Redesigning a nanobody against the Lj965 prophage protein

The surface this nanobody covers on the Lj965 prophage protein from Leuconostoc is a set of beta strands and neighboring loops, where hydrophobic side chains lie among charged and polar ones. Every structure here, and every gain, loss or tie in binding, is a computational estimate rather than a measurement.

Target sequence: MSNQQLFTQLKQLAKLVEGNSVTVPAFSKESRTLLKDKATRNSKFDLIINKKGHRNKDIFSLVIMSSNYPDKIMMRLDYSGSSHKGVETPHVHIFDEQHDFGSKAISLQNLSSIMINQYMDALTWFLKENSVDMSGVQIQETIV

Starting nanobody: EVQLVESGGGLVQAGGSLRLSCVASGIDLDDYGMAWYRQPPGNERDWVATIIFETTDYADSVKGRFTVSRDNAKNTLYLQMNSLEPEDTATYYCWDYWHRIWGQGTLVTVSS

Structure prediction before any mutation:
């Protein structure tokens, strides 16, 4: 199986949210949510939501990782922060072969069929794009 | 212009410890994902550990013995290797997911 075929297969696997809850972390924090393959439970994915800037920035970034993908990282979305490769946020890095394993930044609005006006829109797009079944799932925002 | 340089490898007895360093130049290590891989003699390169933001993940064979970390002020990625076993003998490489760049590697030999 080619890397491109494997990526497509993993991206399209229906995924369930462990515990039926996705936590958006407080300012300057990070959360990690386990996702499981709906059909077999043999594949595990991690959703990372990061609001911690390393130097001077508040950042809202999303990453999905797969234990079954050789590069581990499948997709990253930066909702806010600096431009990457001349592409303004919100933008997406796709770690498949077609996008040179994350080297390219793509404007999120070029990928989304709906307007992205707030970070919750981007989170919703990201989850659906990676085949996460949101039935019965609550998105909990952490209040400081 | 972009380089990753590993160091800290050497010969060590089983049960010993080593700390590997990967110094980056021409890039900033801040929010990009980095990894350690290793290539045992005569074998393919195997994933060891990944760090992205503050999240770390490890291969099952090294969990509890190895710790990946980074110091963004020094632009350096670290791999602390404890309780080393002969099976850990390999050339260790750091990897930058963003630029798709390998370092030149540092050899670790664990004797029994």

Numbering is sequential along each chain, with no antibody scheme. Each step modifies the best design so far.

The first step is Ile52Val/Asp57Ile in CDR2. Ile52 rests on the target's Val63 and Ile73, while Asp57 sits near the target's like-charged Asp46. The variant is predicted to improve binding, and both replacements are kept. Val52 holds the same contacts, and Ile57 lies against the target's Arg32, Asp46 and Met65. Trading repulsion for nonpolar contact probably helps, though this step cannot separate the two replacements.

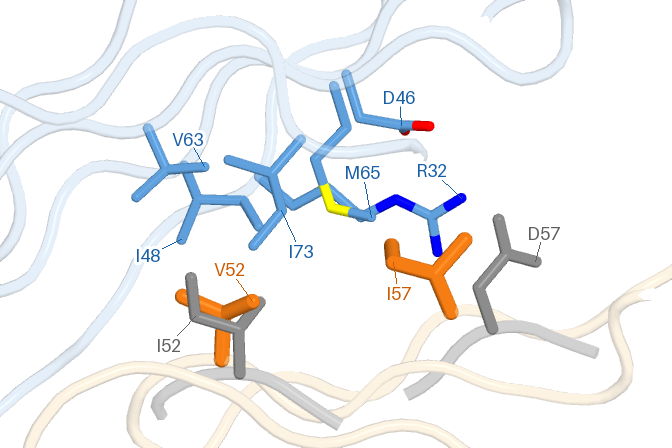
Ile52Val/Asp57Ile near target Arg32, Asp46, Val63, Met65 and Ile73, with old side chains gray, new ones orange and target residues blue. The close-ups each come from a single predicted structure, whose polar contacts are dashed; some don't hold up in repeat predictions, and the text doesn't count them.

Next is Tyr32Leu/Tyr97Arg. Tyr32 in CDR1 hydrogen bonds to the target's His93 and Gly102 backbone; Tyr97 in CDR3 touches the target's Asp71 and Ile73 and bonds to the Asp71 backbone. Carrying these, the binder forms a far weaker predicted interaction, so both are dropped. Leu32 only grazes target Arg76. Arg97 makes a salt bridge with Asp71, but the binder's Arg100 switches from that residue to target Asp100. The new bridge thus seems to displace an existing one, with both tyrosines' hydrogen bonds lost as well.

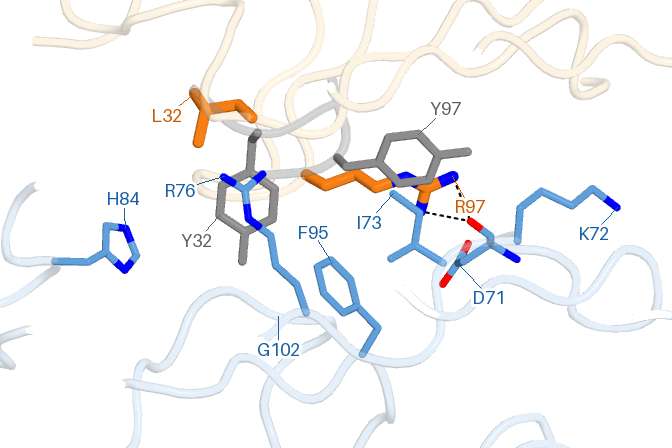
Tyr32Leu/Tyr97Arg near target Asp71, Ile73, Arg76, Phe95 and Gly102.

Asp30Glu lengthens a CDR1 side chain that touches and hydrogen bonds to the target's His54. It presumably leaves the binder on par with the best design so far, and is not kept. Glu30 merely brushes target His54 and Arg55, suggesting that the original bond contributes little.

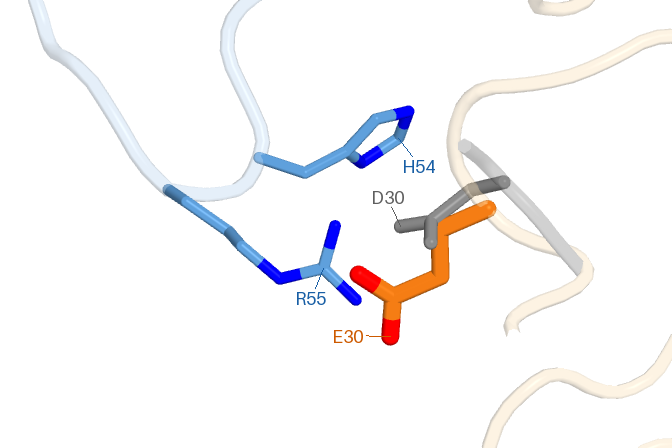
Asp30Glu near target His54 and Arg55.

Trp98Met/Arg100Met changes CDR3. Trp98 bonds to the target's His84 and lies against it and Lys85; Arg100 pairs with target Asp71 and touches Phe101. This variant reduces predicted binding and is discarded. Met98 reaches target His93 and Met100 touches Ser103. Methionine offers neither a broad ring nor a charge, and either loss could be responsible.

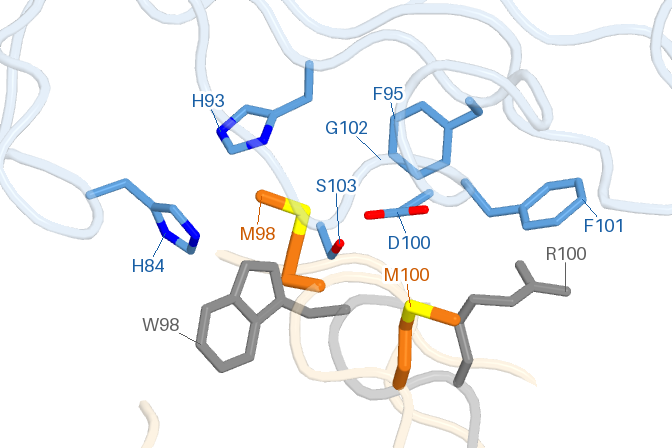
Trp98Met/Arg100Met near target His84, His93, Phe101 and Ser103.

Asp31Glu alters a CDR1 residue whose backbone hydrogen bonds to the target's Arg76. The modelled interaction roughly matches that of the best design so far, so Asp31 stays. Glu31 keeps the bond, which needs no particular side chain, and its added contact with target His54 apparently counts for little.

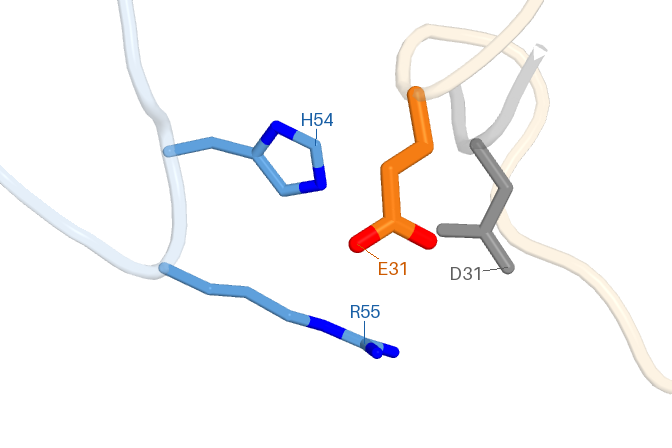
Asp31Glu near target His54 and Arg55.

Then comes Ile57Leu/Tyr97Phe. Ile57 touches the target's Arg32, Asp46 and Met65, and Tyr97 sits on target Asp71 and Ile73, bonding to the Asp71 backbone. The pair presumably makes an inferior binder and is not kept. Leu57 retains only Met65, while Phe97 keeps the ring contacts but has no hydroxyl for the bond. Either change could account for the decline.

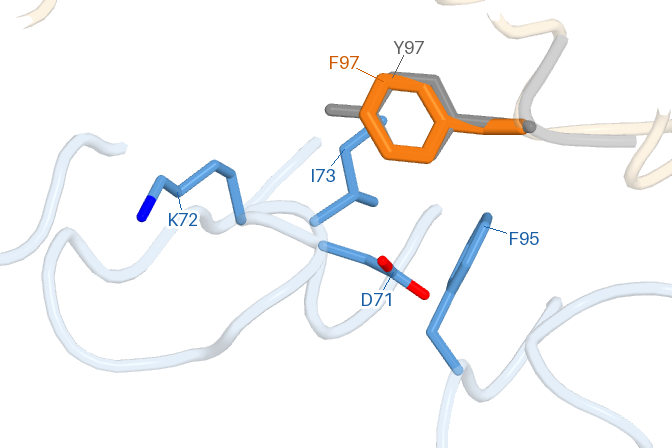
Tyr97Phe near target Asp71, Lys72, Ile73 and Phe95.

Asp30Glu/Tyr97Leu replaces the binder's hydrogen-bond partners for target His54 and the Asp71 backbone. It does essentially nothing to predicted binding and is set aside. Leu97 touches only target Ile73, while the binder's Glu30 now forms a salt bridge with target Arg55. That bridge may offset a loss at 97, or the tyrosine may be dispensable in this setting.

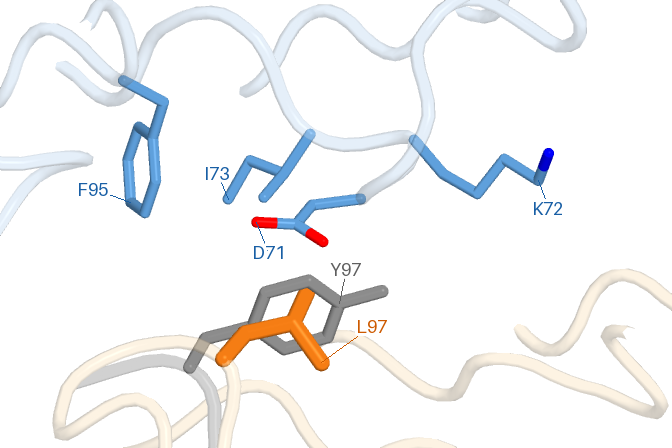
Tyr97Leu near target Asp71, Lys72, Ile73 and Phe95.

Phe53Tyr/Ile57Leu returns to CDR2. Phe53 nestles among the target's Ile48, Asn50, Ser61, Val63 and Arg76, and Ile57 spans target Arg32, Asp46 and Met65. The computed interaction is weaker, and both are dropped. Tyr53 touches only Arg76, Leu57 only Met65, and the binder's Val52 loses target Val63. Leu57 has now appeared in two weaker designs, which makes it a suspect without isolating it.

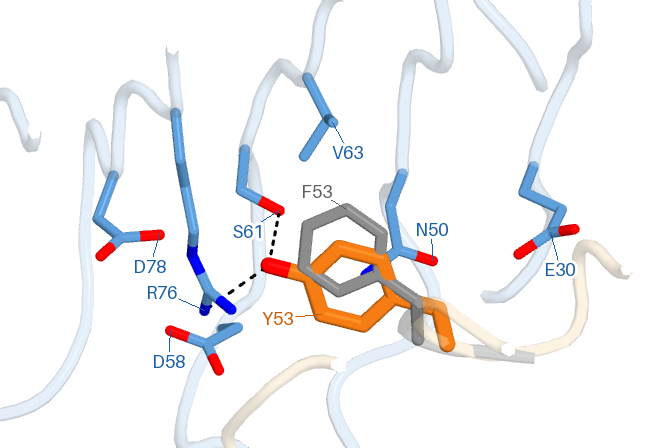
Phe53Tyr near target Asn50, Ser61, Val63 and Arg76.

In Tyr32Met/Glu54Ser, the outgoing tyrosine bonds to the target's His93 and Gly102, and the glutamate touches target Lys52 while its backbone bonds to target Glu30. The result is presumably a superior binder, and both replacements are carried forward. Met32 fits against target Arg76, His93 and Phe95. Ser54 keeps the backbone bond and hydrogen bonds to Lys52. Flexible nonpolar packing at 32 may help, as may removing a negative charge near target Glu30; neither is tested alone.

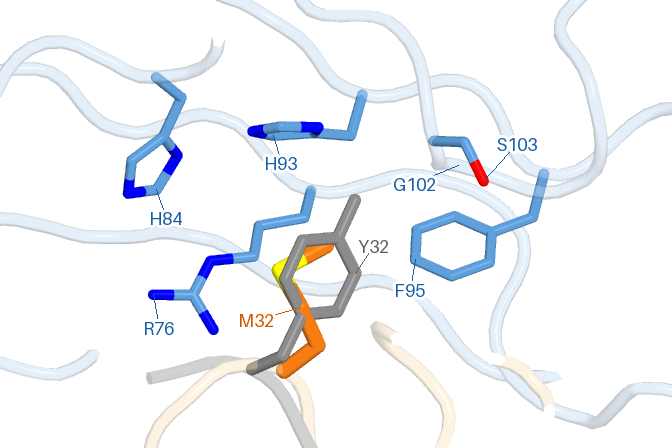
Tyr32Met near target Arg76, His93, Phe95 and Gly102.

Tyr97Phe/Arg100Glu removes the hydroxyl that bonds to the target's Asp71 backbone and reverses the charge that pairs with Asp71. Predicted binding falls sharply, and the variant is discarded. No reliable bound arrangement emerges, so there are no new contacts to read. An acid near target Asp71 and Asp100 would plausibly be repelled, but Phe97 may share the blame.

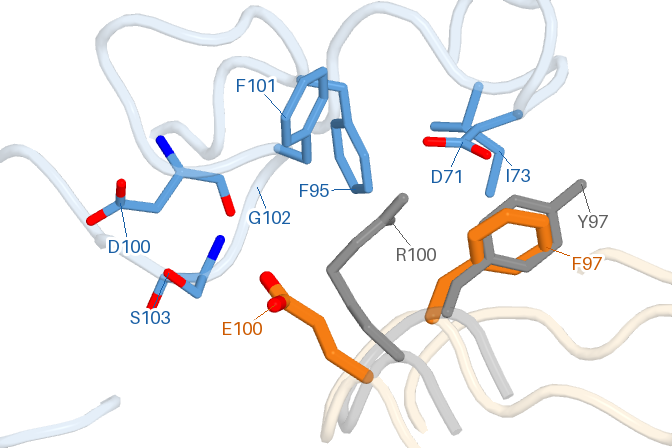
Tyr97Phe/Arg100Glu near target Asp71, Ile73, Asp100 and Phe101.

Met32Gln/Ile57Trp replaces the methionine lying on target Arg76, His93 and Phe95 and the isoleucine on target Arg32, Asp46 and Met65. The modelled interaction is weaker than that of the best design so far, and neither is kept. Gln32 hardly reaches Arg76. Trp57 bonds to Asp46 and touches target Ile48 and Met65, but leaves Arg32. Lost packing at 32 or excess bulk at 57 could explain it.

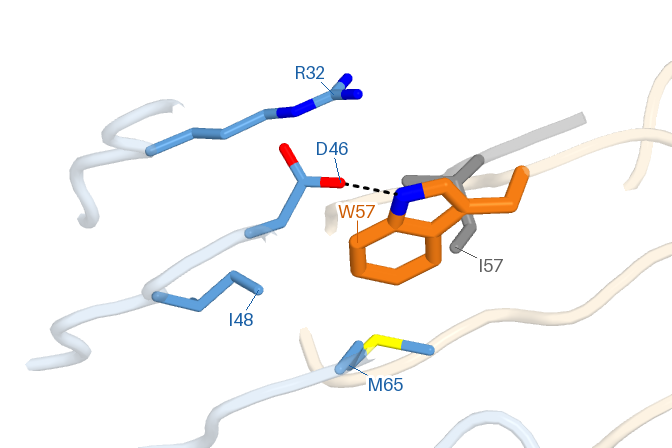
Ile57Trp near target Arg32, Asp46, Ile48 and Met65.

Ile57Asp puts the starting residue back in place of the isoleucine touching target Arg32, Asp46 and Met65. It presumably makes the binder inferior, so Ile57 stays. The aspartate again sits near Asp46, and the binder's Met32 and Thr50 lose target Phe95 and Met65, respectively. This lone replacement supports the idea that position 57 contributed to the first step's gain.

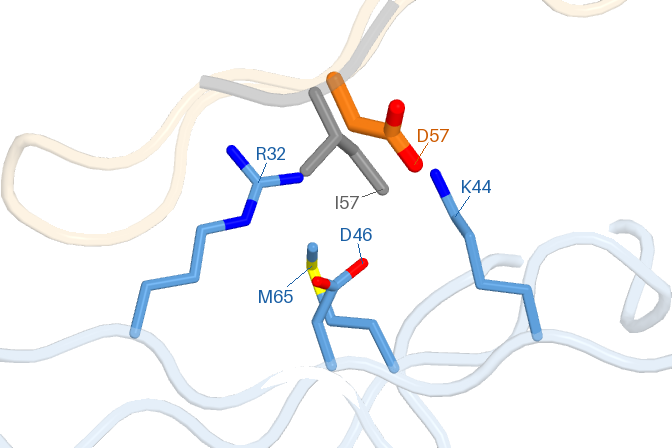
Ile57Asp near target Arg32, Lys44, Asp46 and Met65.

Ile57Tyr tries a ring against those same target residues, Arg32, Asp46 and Met65. It reduces predicted binding and is dropped. Tyr57 keeps those contacts and adds target Ile48, and the binder's Val52 gains contacts too, so the contacts do not explain the decline.

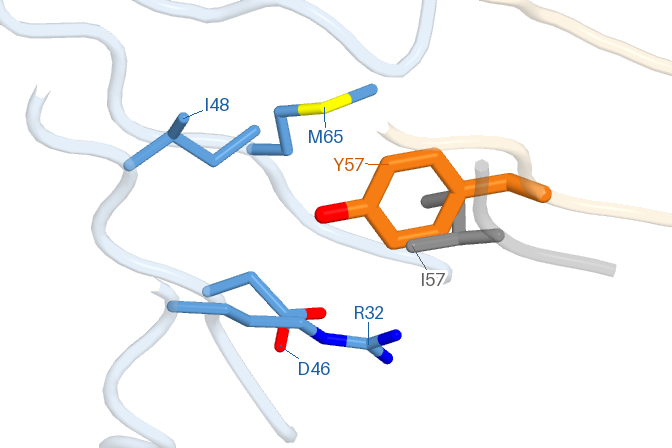
Ile57Tyr near target Arg32, Asp46, Ile48 and Met65.

Phe53Tyr now comes alone, adding a hydroxyl to the ring among target Ile48, Asn50, Ser61, Val63 and Arg76. The computed interaction is stronger, and Tyr53 is carried forward. It retains only Asn50, but the binder's Val52 gains target Ile48 and Met65, and framework Trp47 gains target Ser67. Meanwhile Met32 loses target His93 and Phe95, and Thr50 loses Met65. The benefit may lie in how the neighbors resettle. The earlier decline with Tyr53 could reflect Leu57 or the different residues then at 32 and 54.

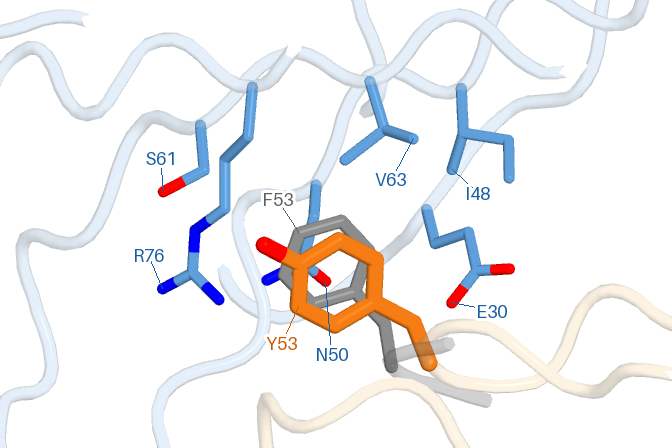
Phe53Tyr near target Ile48, Asn50, Ser61, Val63 and Arg76.

Ile57Tyr is tried on this new background, where Ile57 touches target Met65 and Ser67. It presumably gives an inferior binder and is not kept. Tyr57 bonds to target Asp46 and Tyr53 to target Arg76, but both position 57 and Trp47 lose Ser67. Extra hydrogen bonds apparently do not make up for the fit of the compact isoleucine.

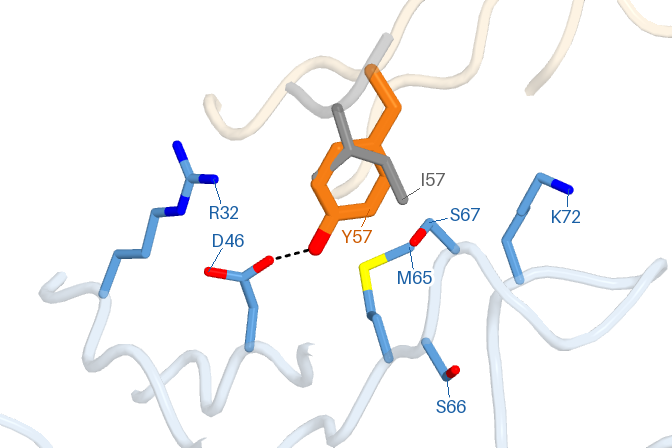
Ile57Tyr near target Asp46, Met65 and Ser67.

Asp28Ser/Ser54Asn changes a CDR1 residue with no lasting target contact and a CDR2 serine that bonds to target Glu30 through both backbone and side chain. Predicted binding drops greatly, and both are discarded. Ser28 makes no steady contact either. Asn54 touches target Lys52 but keeps only the backbone bond, while Val52 loses target Ile48 and Met65, and Trp47 loses Ser67. The larger side chain may unsettle CDR2, though an indirect effect from position 28 remains possible.

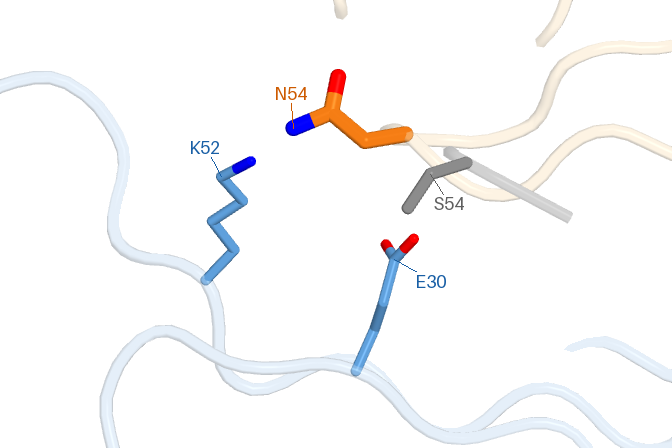
Ser54Asn near target Glu30 and Lys52.

Tyr53Phe/Tyr97Phe removes the hydroxyls from Tyr53, which touches target Asn50, and Tyr97, which now lies on target Asp71, Lys72 and Ile73. The modelled interaction is far weaker, so both tyrosines stay. Phe53 recovers its broad earlier contacts, but Phe97 misses Lys72 and Trp47 loses target Ser67. Undoing Phe53Tyr probably explains part of the drop, and Phe97 may add to it.

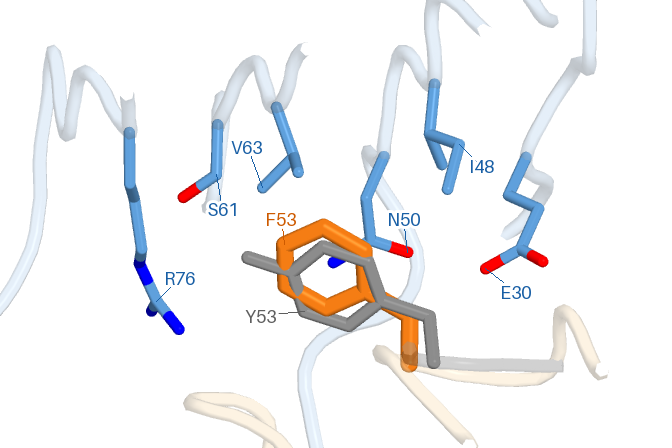
Tyr53Phe near target Ile48, Asn50, Ser61, Val63 and Arg76.

The best design overall carries Tyr32Met/Ile52Val/Phe53Tyr/Glu54Ser/Asp57Ile. It is predicted to bind far better than the starting nanobody, with a confidently modelled interface.

Final sequence: EVQLVESGGGLVQAGGSLRLSCVASGIDLDDMGMAWYRQPPGNERDWVATIVYSTTIYADSVKGRFTVSRDNAKNTLYLQMNSLEPEDTATYYCWDYWHRIWGQGTLVTVSS

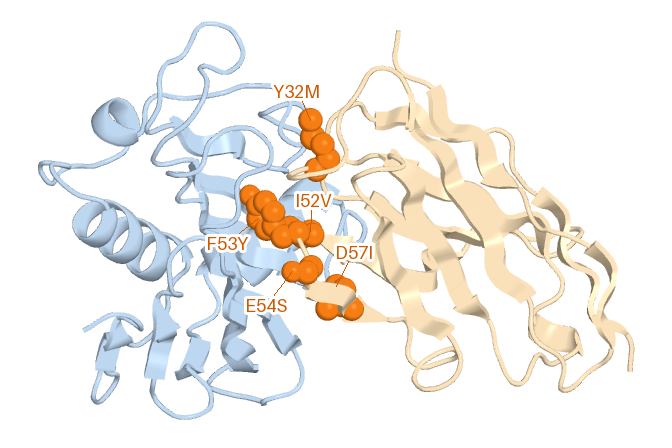
The final complex, with the target pale blue, the binder pale orange and side chains that differ from the start as orange spheres.

For this target, the predictions favor a CDR2 that lays compact nonpolar side chains across the strands: Val52 on target Ile48, Val63, Met65 and Ile73, and Ile57 beside target Met65 and Ser67. Aspartate and tyrosine at 57 each lower predicted binding alone, and leucine and tryptophan appear only in weaker pairs. Tyrosine is favored at 53 in the final setting, despite its sparser contacts. Small hydroxyl residues, Ser54 and Thr55, hydrogen bond to target Glu30, while framework Trp47 covers target Ser67 and Lys72.

In CDR3, the predictions favor keeping Tyr97 on target Asp71, Lys72 and Ile73, the large Trp98 ring against target Arg76, His84 and His93, and a positive Arg100 paired with Asp71. These preferences come from paired replacements, and Leu97 is tolerated in one pair. In CDR1, Asp31 ends up in a salt bridge with target Arg76, and glutamate at 30 or 31 makes little difference where tried. Methionine is the retained choice at 32, although it has no steady final contact. The changes to be wary of are an acid at 57 or 100, a ring at 57, asparagine at 54, and phenylalanine or arginine at 97.